A binder for this site on a bacterial ChrR-like cupin domain-containing protein has to reconcile two kinds of chemistry. Hydrophobic side chains on the target's strands lie close to acidic and basic ones, so covering the former risks stripping water from the latter without offering a partner in return.

Target sequence: MTDIFMAAMKDGDVVTFHTVETSKQEWEYGGSEGFWLKRLYDRPKAREQTFLMKVDAGAHAESHAHDQTEQIFVVDGTFYDQMRTYNAGDYVLREAGTNHTAGSATGATVLVVYTP

Starting binder, a nanobody (VHH): QVQLQESGGGLVQAGGSLTLSCAVSGLAVSNLPMGWFRQAPGKEREFVAAISRNGGSTYYTDSVKGRFTISRDNAKNTVFLQMNSLKPEDTAVYYCAATSLPYVNNYASEDYYDYWGQGTQVTVSS

Backbone model:
Amino acid sequence: MTDIFMAAMKDGDVVTFHTVETSKQEWEYGGSEGFWLKRLYDRPKAREQTFLMKVDAGAHAESHAHDQTEQIFVVDGTFYDQMRTYNAGDYVLREAGTNHTAGSATGATVLVVYTP
Amino acid sequence: QVQLQESGGGLVQAGGSLTLSCAVSGLAVSNLPMGWFRQAPGKEREFVAAISRNGGSTYYTDSVKGRFTISRDNAKNTVFLQMNSLKPEDTAVYYCAATSLPYVNNYASEDYYDYWGQGTQVTVSS
């Protein structure tokens, strides 16, 4: 191992980080009107998915339970479920199998992380 | 526990039609994204068709486009594969599959599907 490779190492090997420049991605339809996704990380065998989600102002979706733990961090705007409204900087974790709604009165951008 | 049960397979002459059904039962994750895969003797299992959670999007492998139609009845938690203009090369065991993942980036990839039926035989004679 040389000093050239000390910036990112695992077990003495040079590795690259998984990175995504979201400004270069297009929003994709997210399955419900007014919901859009940018894919950040997707390992379906590991049951892990991470998205940036944009929710249009006034959008509302009836939800379904997921078999994965769902973590949400509000990046911008306000985001609600049937329990409460969350503001930018707020975090919510929903256990696997929890039914919930989703929407935004104002528009929002959220980070959504699915894990086992 | 989610369980998938295929039905509707059988023997049919080339040019004929069959409708496969896949009934979903168990815990109440209604409207899962669903797919059909098939495996001919001695071959790898391959993607046939898929349908999104709400039925708004459908996907087909090239060899079945225009001949096969996937649809769903959300009230019955059932997905259908209408197979028209059947050819001998469509002979295979057909499996339905479902995914619990919130989003599917590639409906043709088996990696997304974590529930599978036991399969139903479709045999197309010349």

All structures and binding effects here come from computation, and only experiments could confirm them. Numbering is sequential along each chain and follows no antibody scheme. Every mutation is in the binder, and each step is made from, and compared with, the best design so far, called the current lead.

## Step 1: R53H, Y103V, N105D, D111L

In CDR3, Y103 rests against target L37, F51 and Y114, N105 hydrogen-bonds to target R39 and D42, and D111 touches target P44 and K45. R53, in CDR2, has no steady partner. With all four mutated, predicted affinity is far lower, and no reliable pose emerges. Losing the ring and placing an acid beside target D42 are both plausible causes.

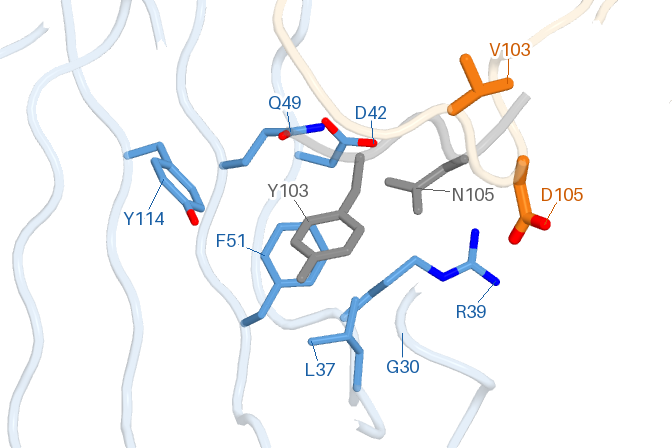
Y103V and N105D are overlaid on the earlier pose near target L37, R39, D42 and F51, with old side chains gray, new ones orange and target residues blue. Each close-up shows one of several predicted models, with close polar atoms joined by dashes; the text counts only contacts that most of the models share.

## Step 2: Y103F, D114N

These mutations remove the hydroxyl from Y103, beside target L37 and F51, and the charge from D114, which forms a salt bridge with target R47. Computed binding goes up, and the variant becomes the current lead. F103 keeps the tyrosine's contacts, while N114 stays against R47 without the salt bridge. Phenylalanine may be cheaper to bury on a hydrophobic patch, though neither mutation is tested alone.

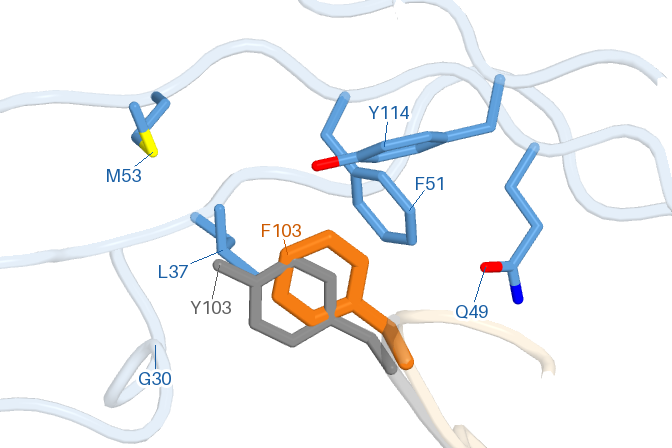
Y103F is shown with target L37, Q49, F51, M53 and Y114.

## Step 3: Y112W

Y112 of CDR3 lies against target D42 and P44 and hydrogen-bonds to D42. With tryptophan here, predicted affinity is higher, and the mutation is carried forward. W112 loses that hydrogen bond but keeps the packing, reaches target Q49 and bonds through its backbone to target R47. Binder T99 and S100 gain hydrogen bonds to target R47 and Q68, respectively, so the benefit may come from the loop settling differently.

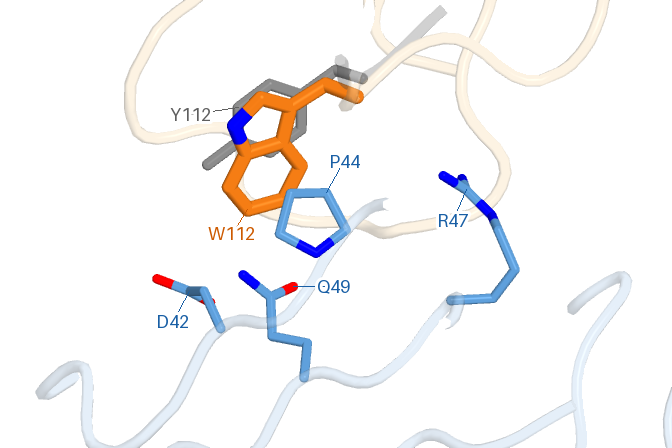
Y112W appears beside target D42, P44, R47 and Q49.

## Step 4: S100D, L101W, P102L, Y115R

In CDR3, S100 hydrogen-bonds to target R47 and Q68, and Y115 to target D67. L101 touches target P44, R47 and E48, while P102 meets target Q49, F51 and Y114. Together the mutations are expected to hurt badly. The complex cannot be modelled with confidence, perhaps because the larger side chains crowd a closely fitted stretch.

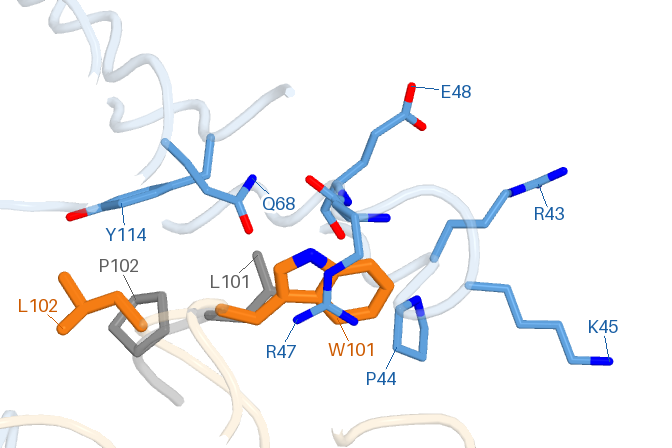
L101W and P102L are laid onto the earlier pose near target P44, R47, E48 and Y114.

## Step 5: W112S

Serine replaces the large ring that covers target D42, P44 and Q49. Computed binding is essentially unchanged, and the current lead keeps W112. S112 only grazes target P44 and R47, while binder L101 shifts onto target Q49 and Y114. Such rearrangement may compensate, and a large ring appears dispensable here.

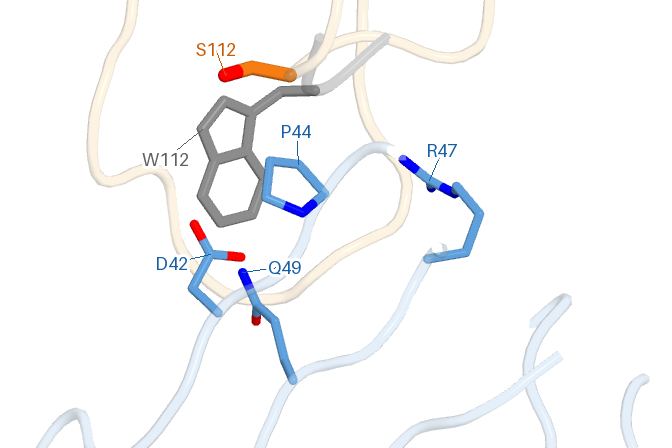
W112S is shown with target D42, P44, R47 and Q49.

## Step 6: R53Y

R53 of CDR2, which makes no lasting contact with the target, becomes tyrosine. Predicted affinity is much lower, with no dependable pose. The contacts do not explain this loss.

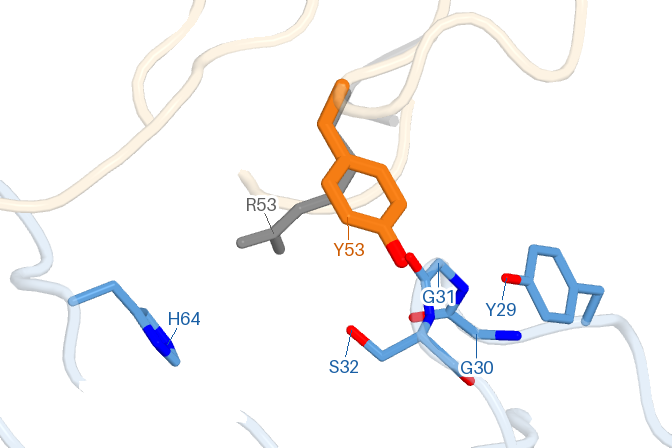
R53Y is overlaid on the earlier pose near target Y29, S32 and H64.

## Step 7: T99E

T99 of CDR3 hydrogen-bonds to target R47, and glutamate puts a negative charge near that arginine. Computed binding goes down steeply, leaving the pose uncertain. Although the charges are complementary, glutamate may be too long for a position that threonine fits.

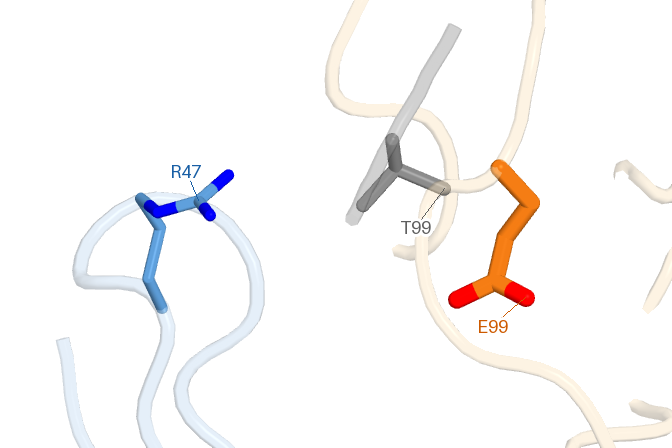
T99E appears with target R47.

## Step 8: L27D, S100D, F103Q, Y115H

L27 of CDR1 brushes target A65, S100 bonds to target R47 and Q68, and Y115 to target D67. F103 covers target G30, L37, F51 and M53. This combination is expected to hurt severely, and it yields no credible complex. A polar glutamine probably suits the hydrophobic patch poorly, but the other mutations may share the blame.

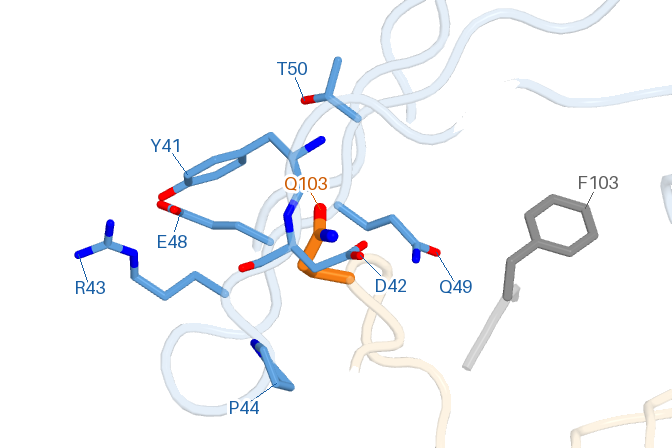
F103Q is laid onto the earlier pose, with target Y41, D42, P44 and Q49 drawn.

## Step 9: N54G, T99I, N105T, N106D

N54 of CDR2 hydrogen-bonds to the backbone of target G31. In CDR3, T99 bonds to target R47 and N105 to target D42, while N106 has no regular partner. Predicted affinity is lower for this variant. Those hydrogen bonds all disappear, and T105 leans on target R39 instead. Glycine and isoleucine offer no polar side chain, which probably accounts for part of the cost.

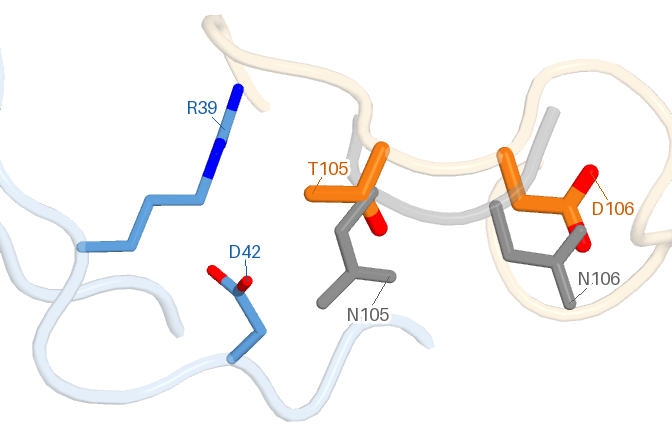
N105T and N106D are shown with target R39 and D42.

## Step 10: S100K

Lysine replaces the small serine that hydrogen-bonds to target R47 and Q68. Computed binding goes down sharply, and the binder finds no convincing placement. Extra length and a positive charge near R47 are likely obstacles.

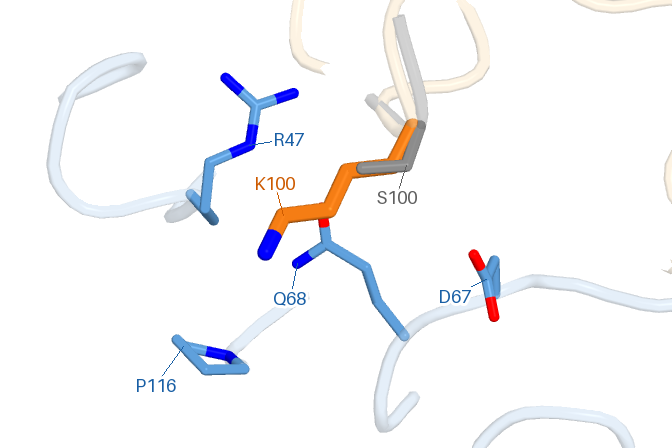
S100K is overlaid on the earlier pose among target R47, D67, Q68 and P116.

## Step 11: A28N, D111P

A28 of CDR1 touches target A65. D111 of CDR3 lies against target P44 and K45, and its backbone bonds to target R47. The pair of mutations gives far lower predicted affinity and no trustworthy pose. Proline restricts the backbone and may distort CDR3, although crowding by N28 is also possible.

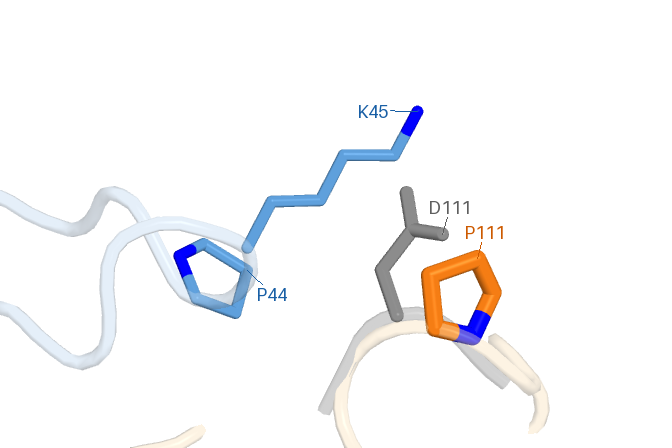
D111P is laid onto the earlier pose beside target P44 and K45.

## Step 12: G55D

G55 of CDR2, with no steady target contact, acquires an acidic side chain. Computed binding stays about level, and the mutation is not kept. D55 reaches target Y29, but that contact may only just repay the cost of partly dehydrating a carboxylate.

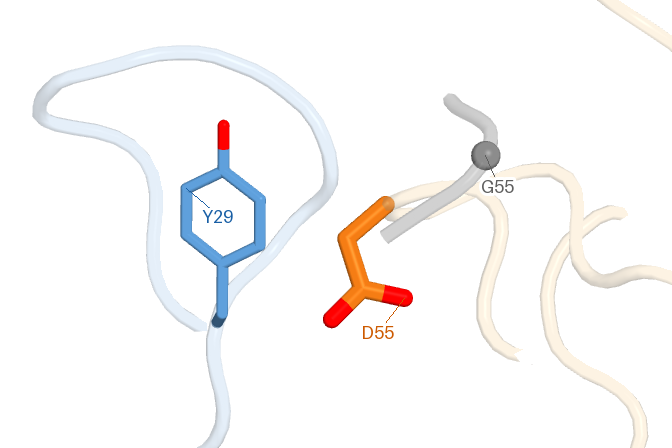
G55D appears next to target Y29.

## Step 13: V104L

V104 of CDR3 engages target R39 through a backbone hydrogen bond, and leucine makes its side chain one carbon larger. The mutation is expected to hurt greatly, and no pose is well supported. Side-chain contacts with the target offer no explanation; valine's branching near the backbone may help shape the loop.

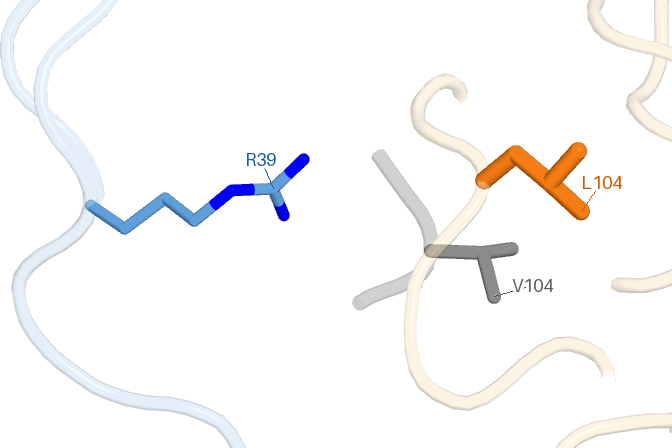
V104L is overlaid on the earlier pose by target R39.

## Step 14: R53Y, G55D, S57R, N105R

R53, G55 and S57 of CDR2 lack stable target contacts, whereas N105 hydrogen-bonds to target D42. Predicted affinity is higher, and all four mutations enter the current lead. Y53 meets target H66, D55 touches target Y29 and G31, and R57 also lies against Y29. R105 forms a salt bridge with target D42, despite the like charge of nearby target R39.

Alone, R53Y is strongly unfavorable and G55D neutral, so context evidently matters. R57 might restore a useful positive charge lost at position 53, but no single mutation can take the credit.

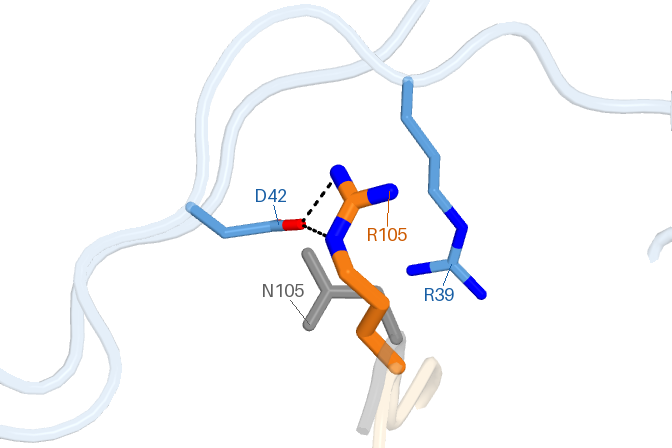
N105R is shown with target R39 and D42.

## Step 15: L101F, P102G, F103Y, Y115H

L101 nestles among target P44, R47, E48, Q49 and Q68, and P102 touches target H66 and Y114. F103 covers the hydrophobic patch, and Y115 bonds to target D67. With these mutations, computed binding goes down a long way. F101 retains only P44 and R47, G102 trades its packing for a backbone bond to Q68, Y103 loses target G30 and M53, and H115 scarcely reaches D67. The loop seems to fit less closely, perhaps partly because glycine loosens it.

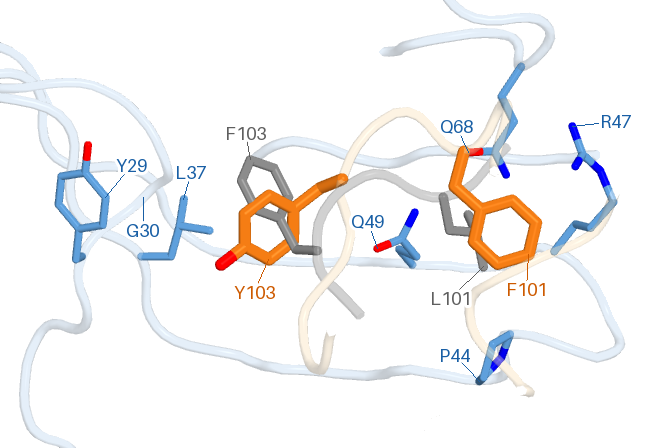
F103Y and L101F appear with target L37, P44, R47 and Q49.

## Step 16: N106D

N106 of CDR3 has no persistent contact with the target, and aspartate adds a charge with little change in shape. Predicted affinity hardly moves, so the current lead stands. D106 also stays clear of the target, which suggests that the other mutations in step 9 cause the loss there.

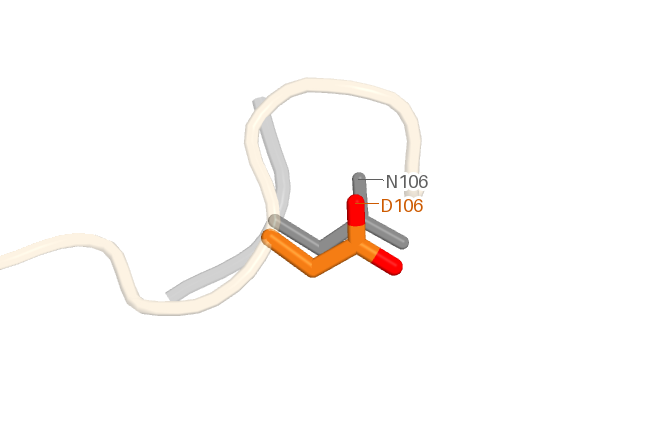
N106D is shown with no target residue close enough to draw.

## Step 17: Y53N, F103L

Both mutations remove an aromatic ring: Y53 from target H66, and F103 from target G30, L37, F51 and M53. Computed binding goes down. N53 finds no steady partner, and binder N54 loses its bonds to target G31 and S32. L103 keeps its backbone bonds and touches target L37, R39, Q49 and F51, but misses G30 and M53. Reduced coverage at either position could be responsible.

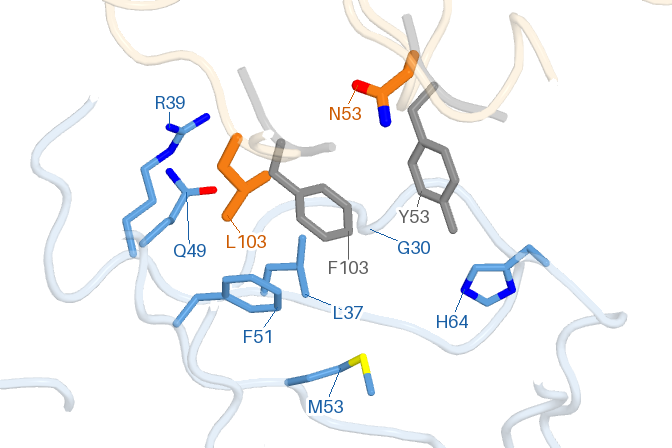
F103L and Y53N are shown with target G30, L37, F51, M53 and H64.

## What the target asks of a binder

The best design is that of step 14, with far higher predicted affinity than the start and a confidently modelled interface. It carries R53Y, G55D, S57R, Y103F, N105R, Y112W and D114N.

Final sequence: QVQLQESGGGLVQAGGSLTLSCAVSGLAVSNLPMGWFRQAPGKEREFVAAISYNDGRTYYTDSVKGRFTISRDNAKNTVFLQMNSLKPEDTAVYYCAATSLPFVRNYASEDWYNYWGQGTQVTVSS

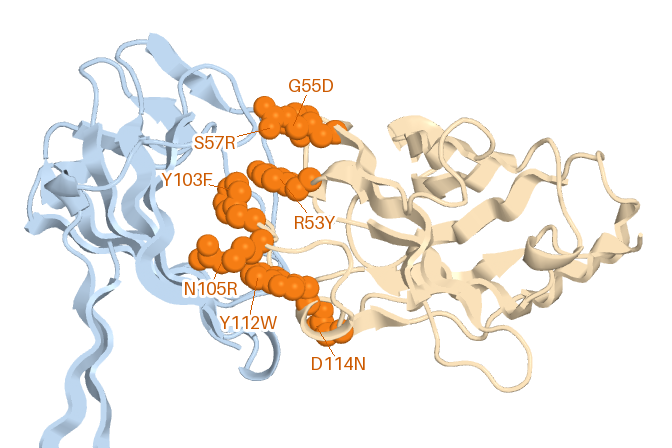
The final complex shows the target in pale blue, the binder in pale orange, and side chains that differ from the start as orange spheres.

The predictions favor a closely fitted hydrophobic center in CDR3, with leucine at 101, proline at 102, phenylalanine at 103 over target L37, F51 and M53, and valine at 104. Of these, only position 104 is tested alone. Beside them, short hydroxyl side chains at 99 and 100 suit the polar surface around target R47 and Q68.

Around that center, the favored design pairs binder R105 with target D42, D111 with target K45, a neutral N114 with target R47, and Y115 with target D67. In CDR2, N54 bonds to target G31 and S32, while Y53, D55 and R57 extend the interface to target H66 and Y29 and are supported only as a set with R105. Binder position 112 accepts tryptophan or serine, and 106 an amide or an acid.

The predictions argue against long charged side chains at binder positions 99 and 100, leucine at 104, and tyrosine at 53 on its own. With less certainty about the individual cause, they also disfavor combinations that remove the ring at 103, replace L101 and P102, or put proline at 111.